The target is the bacterial protein RelE: MPFDLAFHPQALREWQKLSVGIREQFKKKLAERLIEPRIPASKLRGSTNRYKIKLRAAGFRLIYEVRDQQVLVLVLAVGKRERNAA

The starting binder is a nanobody, numbered sequentially along its chain: QVQLVESGGGVVQPGRSLRLSCAASGSLSGISRIGWYRQAPGKQRELVASIITLVDLTNYADSVKGRFTISRDNSKNTMYLQMNSLKPEDTAVYYCYALGFQVLDKRDVEKYDYWGQGTQVTVSS

Modelled complex:
Amino acid sequence: MPFDLAFHPQALREWQKLSVGIREQFKKKLAERLIEPRIPASKLRGSTNRYKIKLRAAGFRLIYEVRDQQVLVLVLAVGKRERNAA
Amino acid sequence: QVQLVESGGGVVQPGRSLRLSCAASGSLSGISRIGWYRQAPGKQRELVASIITLVDLTNYADSVKGRFTISRDNSKNTMYLQMNSLKPEDTAVYYCYALGFQVLDKRDVEKYDYWGQGTQVTVSS
């Protein structure tokens, strides 16, 4: 059975501001991650349970936490990562 | 607060089809998974099919794979279970089910669920 999916309230607000196209791209990747959420290459450095999904062409990323006891993927943040200065 | 109302149950012959509906009212905010459970006499309630709503990821019990299809119409807040090639073993009360998570400001997460009242499906010759 796949992991359940929930959003931190701030991440939900960020998600709702995304375009339909960006949300659809993230939905496809999230569906894969809910089956097996612990992908080593996507792990955030220095974290035990946090992972990222990047939409490299669009410059977006999504951060989630895996909670084994609840069998839950909790989205913590999602937004544009295309630039640093502006 | 969510209320779930099932419909579409009935008595059918083996090999026939039925389509169950589950109408949801109230706010679906925080609902992660919706689906169908069933309970046959003398047995424990078991998962039949579910959808993780945001990503449309479906899951089926092995006993119904290839015969049952879960779907939904977001414009009507309605979920469906198409049941094909019905067998006597599918006889049960079918329950619509919704699972939600309330995420508080920190990272405290509380799980909660909602159940319909059930609709009887009887497969008998």
């Amino acid at each position: 059975m796949p992991f359940d999916l929930a959003f931190h309230p701030q991440a939900l607000r960020e998600w709702q501001k995304l375009s339909v196209g960006i949300r659809e791209q993230f939905k496809k990747k999230l569906a894969e991650r809910l089956i097996e959420p612990r992908i080593p290459a996507s792990k955030l450095r220095g974290s035990t349970n946090r992972y990222k999904i990047k939409l490299r062409a669009a410059g977006f990323r999504l951060i989630y936490e895996v909670r084994d006891q609840q069998v839950l993927v909790l989205v913590l943040a999602v937004g544009k990562r295309e630039r640093n200065a502006a | 607060q969510v209320q779930l109302v099932e419909s579409g149950g009935g008595v059918v012959q083996p090999g026939r089809s039925l389509r169950l509906s589950c109408a949801a009212s109230g706010s679906l905010s925080g609902i992660s998974r919706i689906g169908w459970y069933r309970q046959a006499p003398g047995k424990q309630r078991e998962l039949v099919a579910s959808i993780i709503t945001l990503v449309d990821l479906t899951n089926y019990a092995d006993s119904v794979k290839g015969r049952f299809t879960i779907s939904r119409d977001n414009s009507k807040n309605t979920m469906y279970l198409q049941m094909n090639s019905l067998k006597p073993e599918d006889t049960a009360v079918y329950y619509c089910y919704a699972l939600g998570f309330q995420v508080l400001d920190k990272r405290d997460v509380e799980k909660y669920d909602y159940w319909g009242q059930g609709t009887q499906v009887t497969v008998s010759s």

All structures and binding effects here are computed, and would take experiments to confirm.

Do S32E and I52M make this binder stickier to the target? Binder S32, in CDR1, hydrogen-bonds to RelE's D4 and L5 backbone, while I52, in CDR2, rests against RelE's P2 and L34.

Result: No, it is predicted to be far less sticky. No reliable pose emerges, so contacts cannot explain the decline, though glutamate near the acidic D4 is a suspect.

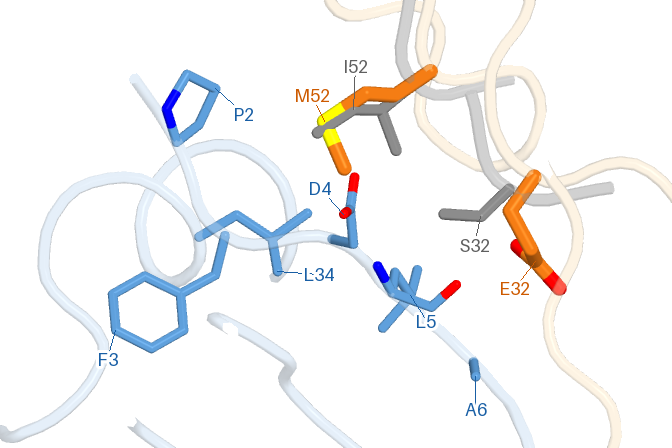
S32E and I52M by RelE's P2, D4, L5 and L34, with old side chains gray, new ones orange and target residues blue. Each close-up shows one of several predicted models, with close polar atoms joined by dashes; a bond that most other predictions lack is treated as absent in the text.

How do L57I and F101I change affinity? Binder L57, in CDR2, touches RelE's P2 and L34; F101, in CDR3, covers RelE's D4, A6 and L72.

Result: They probably lower it. I57 lies against RelE's K27, L30 and A31 instead, I101 keeps only A6, and binder S32 loses both hydrogen bonds. The binder seems to shift, though neither mutation can be singled out.

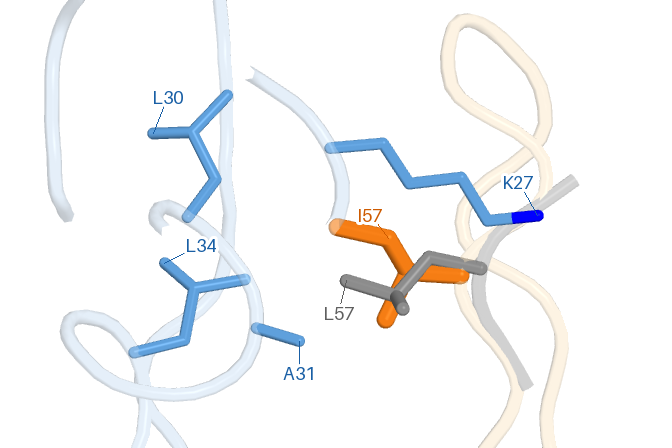
L57I near RelE's K27, L30, A31 and L34, with the old binder overlaid on the new pose.

If we introduce V103Y, should we expect improvement? This CDR3 valine sits against RelE's H8 and P9.

Result: No, expect a decline. Tyrosine keeps both contacts, but binder S32 loses its bond to RelE's D4 and the CDR2 contacts rearrange. The bulky ring may nudge the binder out of place.

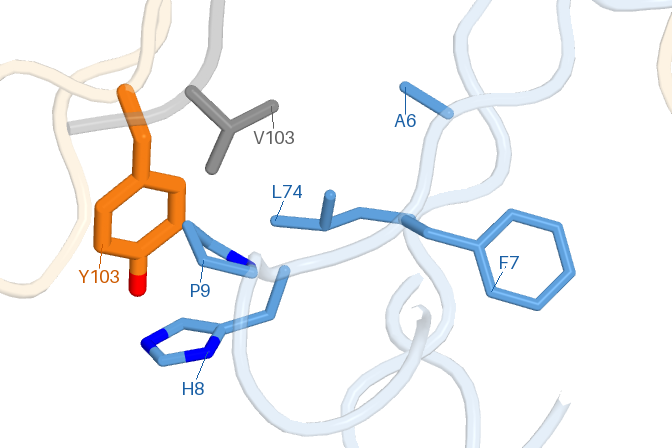
V103Y beside RelE's H8 and P9.

I'm curious: do S32T and I52Q leave the target more firmly bound? The serine bonds to RelE's D4 and L5, and the isoleucine meets its P2 and L34.

Result: No, less firmly in the prediction. T32 keeps only the L5 bond, while Q52 hydrogen-bonds to RelE's D4 and F3 backbone. These polar links may not repay the lost hydrophobic packing, although either mutation could be responsible.

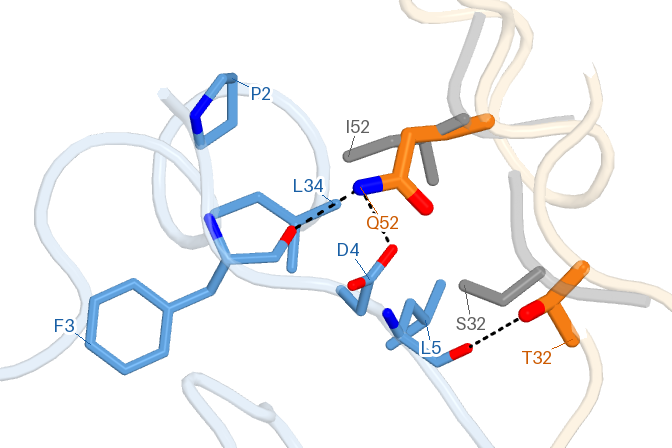
S32T and I52Q near RelE's P2, F3, D4, L5 and L34.

Does K106R give better affinity than the running best, still the starting design? This CDR3 lysine only grazes RelE's H8.

Result: No, predicted affinity is about equal. Arginine finds no lasting partner, suggesting the side chain matters little here. The lysine stays.

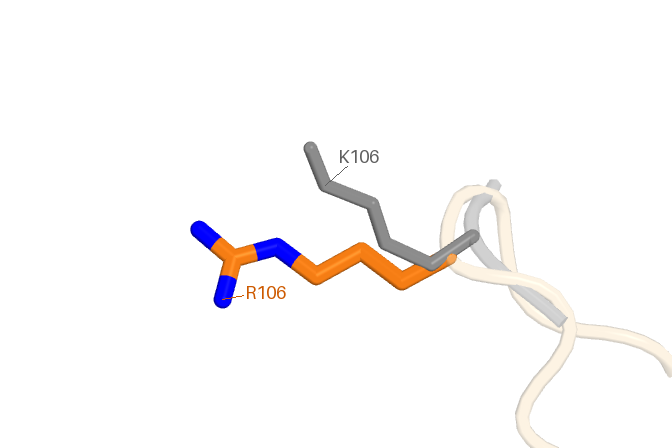
K106R, with no target residue near enough to draw.

Does F101L make the binder stickier? The phenylalanine lies across RelE's D4, A6 and L72.

Result: Yes, it is predicted to be stickier, and this candidate becomes the running best. Leucine keeps only A6, and binder S32 and R33 lose hydrogen bonds, but binder V55, L57 and L99 gain contact with RelE's L30, A31 and D4, respectively. A smaller side chain may let the binder settle differently. Isoleucine also kept only A6, in a candidate that declined, so the local contacts alone do not explain the gain.

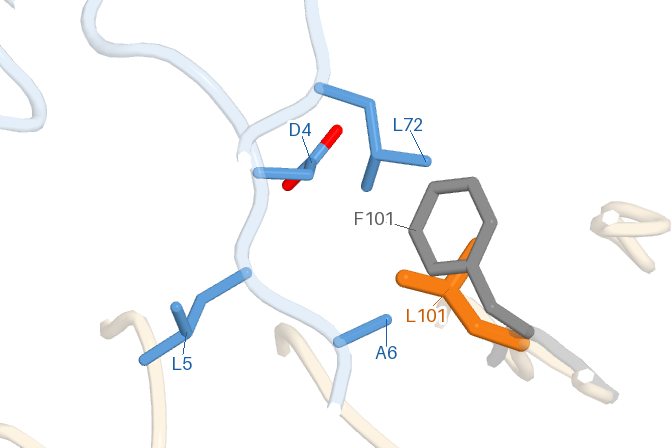
F101L beside RelE's D4, A6 and L72.

How does S32E alone change affinity? In the running best, the serine just brushes RelE's L5.

Result: It probably lowers it sharply. Glutamate bonds to the L5 backbone but brings its negative charge up against RelE's D4, which also loses contact with binder L99. Repulsion is the likely cause, and would fit the earlier candidate carrying S32E.

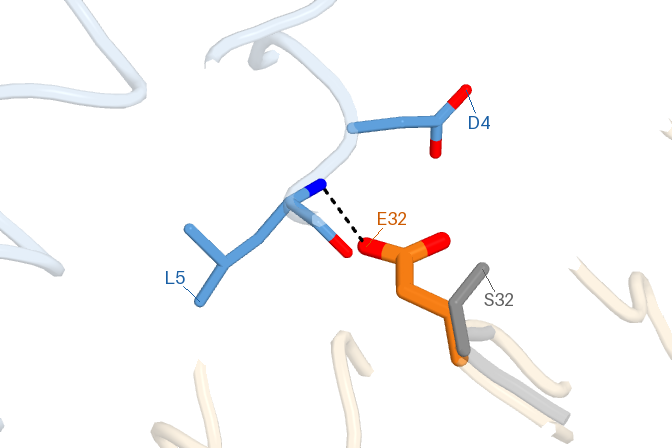
S32E next to RelE's D4 and L5.

Should we expect improvement from L104D and R107G, both in CDR3? L104 has no stable target contact. R107 leans on RelE's H8, L74 and L76, makes a backbone hydrogen bond to its R67, and sits near its positively charged R50.

Result: Yes, improvement is expected, and both mutations join F101L in the running best. G107 keeps the backbone bond, while D104 only skims RelE's H8 and P9. Relief of repulsion from R50 plausibly outweighs the lost packing, though the aspartate's share is unknown.

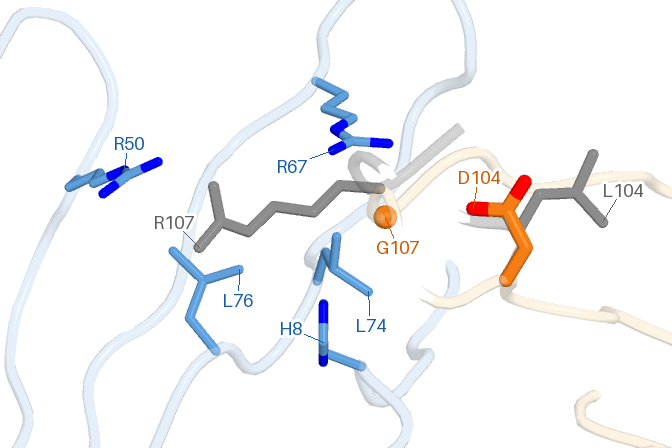
L104D and R107G near RelE's H8, R50, R67, L74 and L76.

Would V109R hold the target more firmly? This CDR3 valine touches RelE's L72 and makes a backbone hydrogen bond to its Q70.

Result: No, about as firmly in the model, so valine stays. Arginine lies against both residues, but the backbone bond disappears, as do binder K111's links to Q70. The new packing may offset those losses.

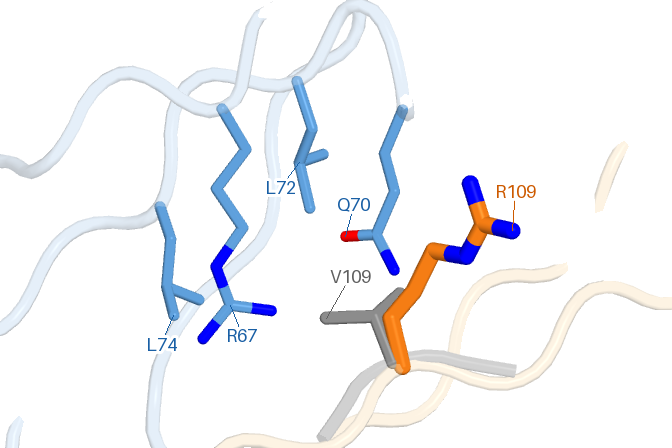
V109R beside RelE's Q70 and L72.

Do D105S and K111R, in CDR3, give better affinity? D105 bonds through its backbone to RelE's H8; K111 rests on RelE's Q70 and bonds to that residue's backbone.

Result: No, computed affinity is about equal, and neither is kept. S105 preserves the H8 bond, while R111 leaves Q70 and only grazes RelE's D4. The lysine's contacts appear dispensable.

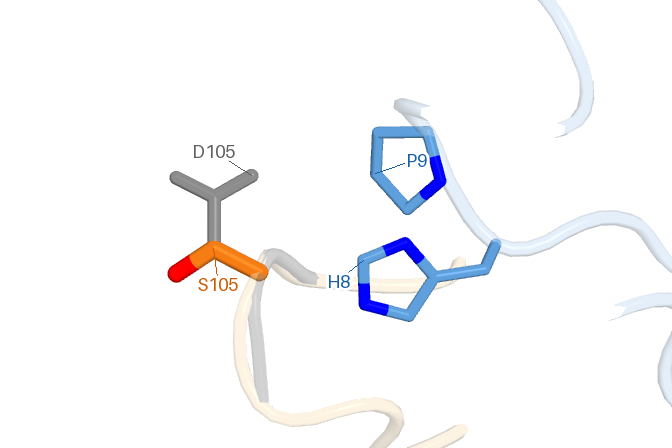
D105S near RelE's H8 and P9.

Does K106Q make the binder stickier? The lysine now has no consistent contact with RelE.

Result: No, it is predicted to be about equally sticky, so nothing changes. Glutamine makes no consistent contact either, which probably explains why losing the charge matters so little.

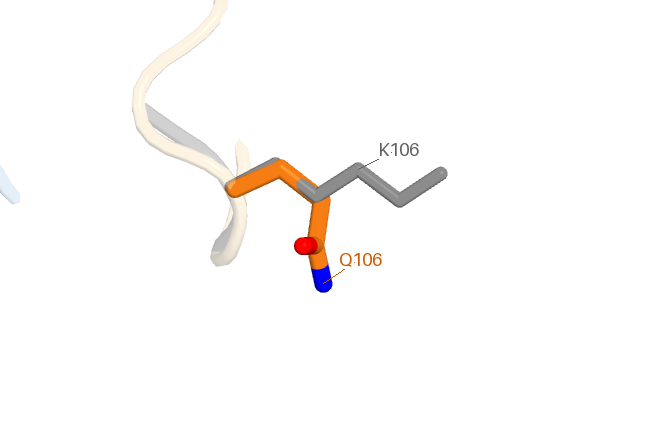
K106Q, with no target residue within drawing range.

How do I52L and D105E change affinity? The isoleucine contacts RelE's P2 and L34, and the aspartate's backbone bonds to RelE's H8.

Result: They probably lower it. E105 keeps its bond and reaches RelE's P9, but L52 loses L34, and binder L57 lets go of RelE's L34 and I35. Loosened CDR2 packing points toward I52L, although it is not tested alone.

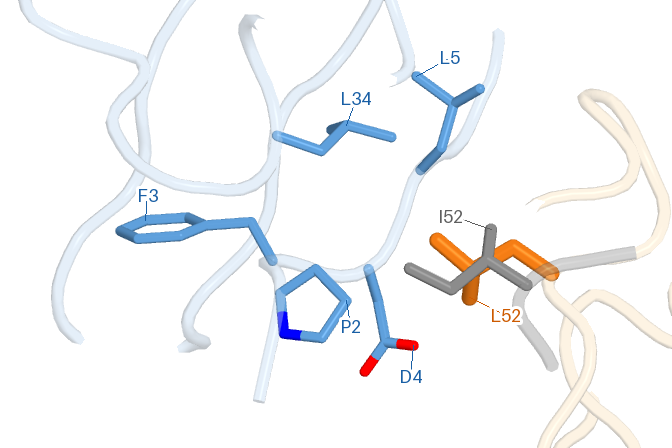
I52L near RelE's P2 and L34.

If we introduce D105Y, should the binder improve? The aspartate's link to RelE is its backbone bond to H8.

Result: No, expect no meaningful change; the aspartate remains. Tyrosine makes the same bond and adds nothing, as fits a position that works through its main chain.

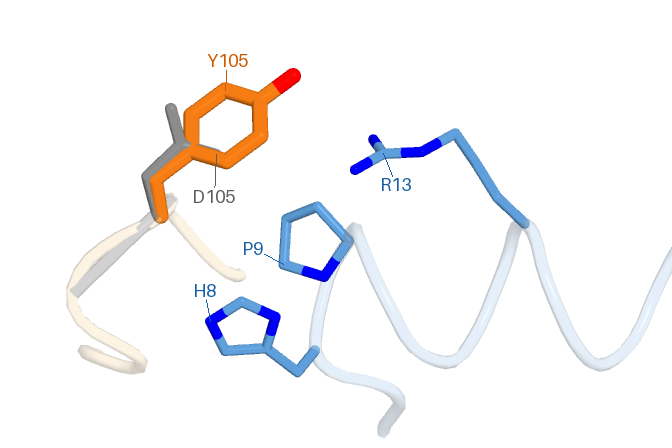
D105Y near RelE's H8, P9 and R13.

I'd like to know whether L57R and V109S tighten the hold on the target. The leucine nestles among RelE's P2, A31, L34 and I35, while the valine has its backbone bond to RelE's Q70 and touches L72.

Result: No, the predicted hold is much weaker. R57 retains only A31 and I35, and S109 bonds to Q70 but loses L72. Binder L47, I52 and L54 also shed contacts. A charge on this hydrophobic patch is probably costly, though the serine may contribute.

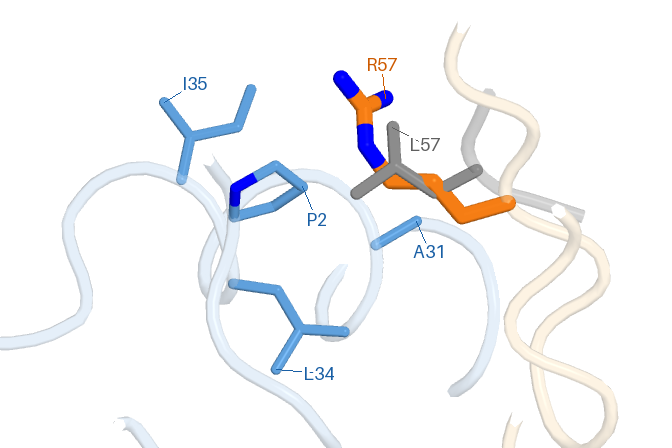
L57R among RelE's P2, A31, L34 and I35.

Do G107Y and D108E give better affinity than the running best? The glycine's backbone bonds to RelE's R67, which the neighboring aspartate scarcely reaches.

Result: No, modelled affinity is about equal, and neither is adopted. Y107 keeps the bond and covers RelE's H8, L74 and L76, as the original arginine did, while E108 has no lasting contact. This suggests that avoiding positive charge at 107 matters more than filling the space.

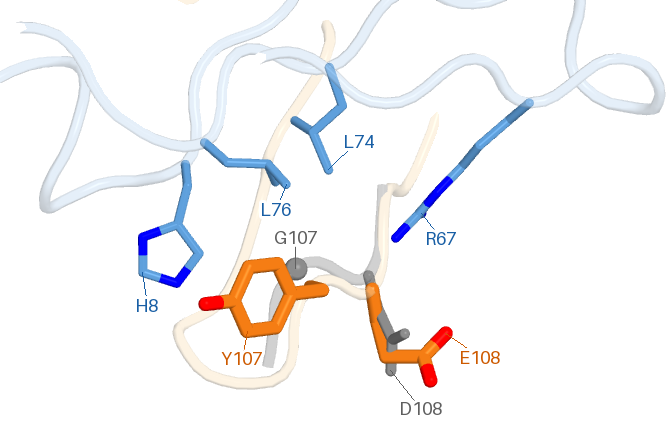
G107Y and D108E near RelE's H8, R67, L74 and L76.

Do V103I and D105N make the binder stickier? The valine now touches RelE's F7, P9 and L74, and the aspartate has its backbone bond to RelE's H8.

Result: No, predicted stickiness is about the same, so neither is kept. I103 adds RelE's A6 and N105 keeps the bond, but binder V109 loses its bond to RelE's Q70. Position 103 seems to tolerate a slightly larger aliphatic residue.

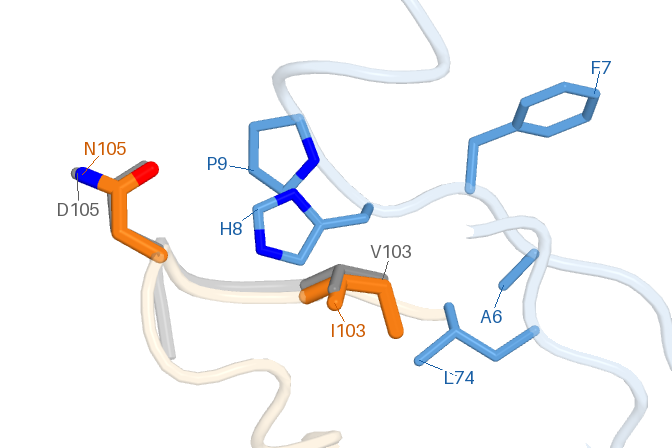
V103I and D105N along RelE's A6, F7, H8, P9 and L74.

The overall best carries F101L, L104D and R107G, and is predicted to bind better than the start, with a confidently modelled interface: QVQLVESGGGVVQPGRSLRLSCAASGSLSGISRIGWYRQAPGKQRELVASIITLVDLTNYADSVKGRFTISRDNSKNTMYLQMNSLKPEDTAVYYCYALGLQVDDKGDVEKYDYWGQGTQVTVSS

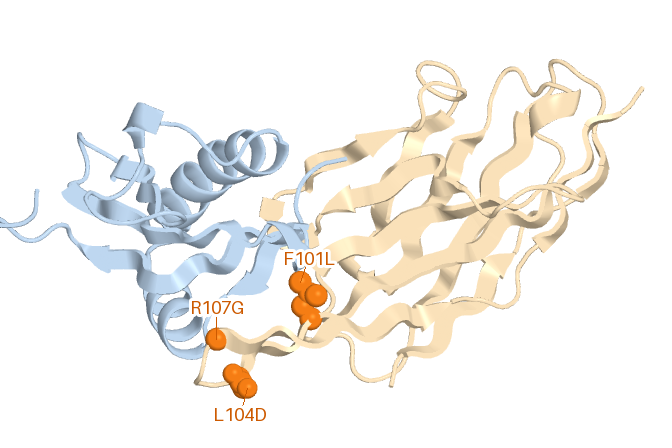
The final complex, with RelE pale blue, the binder pale orange and mutated side chains as orange spheres.

What does RelE want from a binder? The predictions favor hydrophobic CDR2 side chains, with binder I52, L54, V55 and L57 covering RelE's P2, L5, F7, W15, K27, A31, L34 and I35. Every candidate altering 52 or 57 declines, though each carries a second mutation. Binder R33 supplies a salt bridge to RelE's D4.

In CDR3, they favor leucine over phenylalanine at 101 and a compact aliphatic residue at 103. Binder positions 105, 107 and 109 make backbone bonds to RelE's H8, R67 and Q70 and accept varied side chains, as does the largely unengaged 106. They disfavor glutamate at 32, beside RelE's D4, and tyrosine at 103. Less certainly, they argue against arginine on the hydrophobic patch at 57 or near RelE's R50 at 107.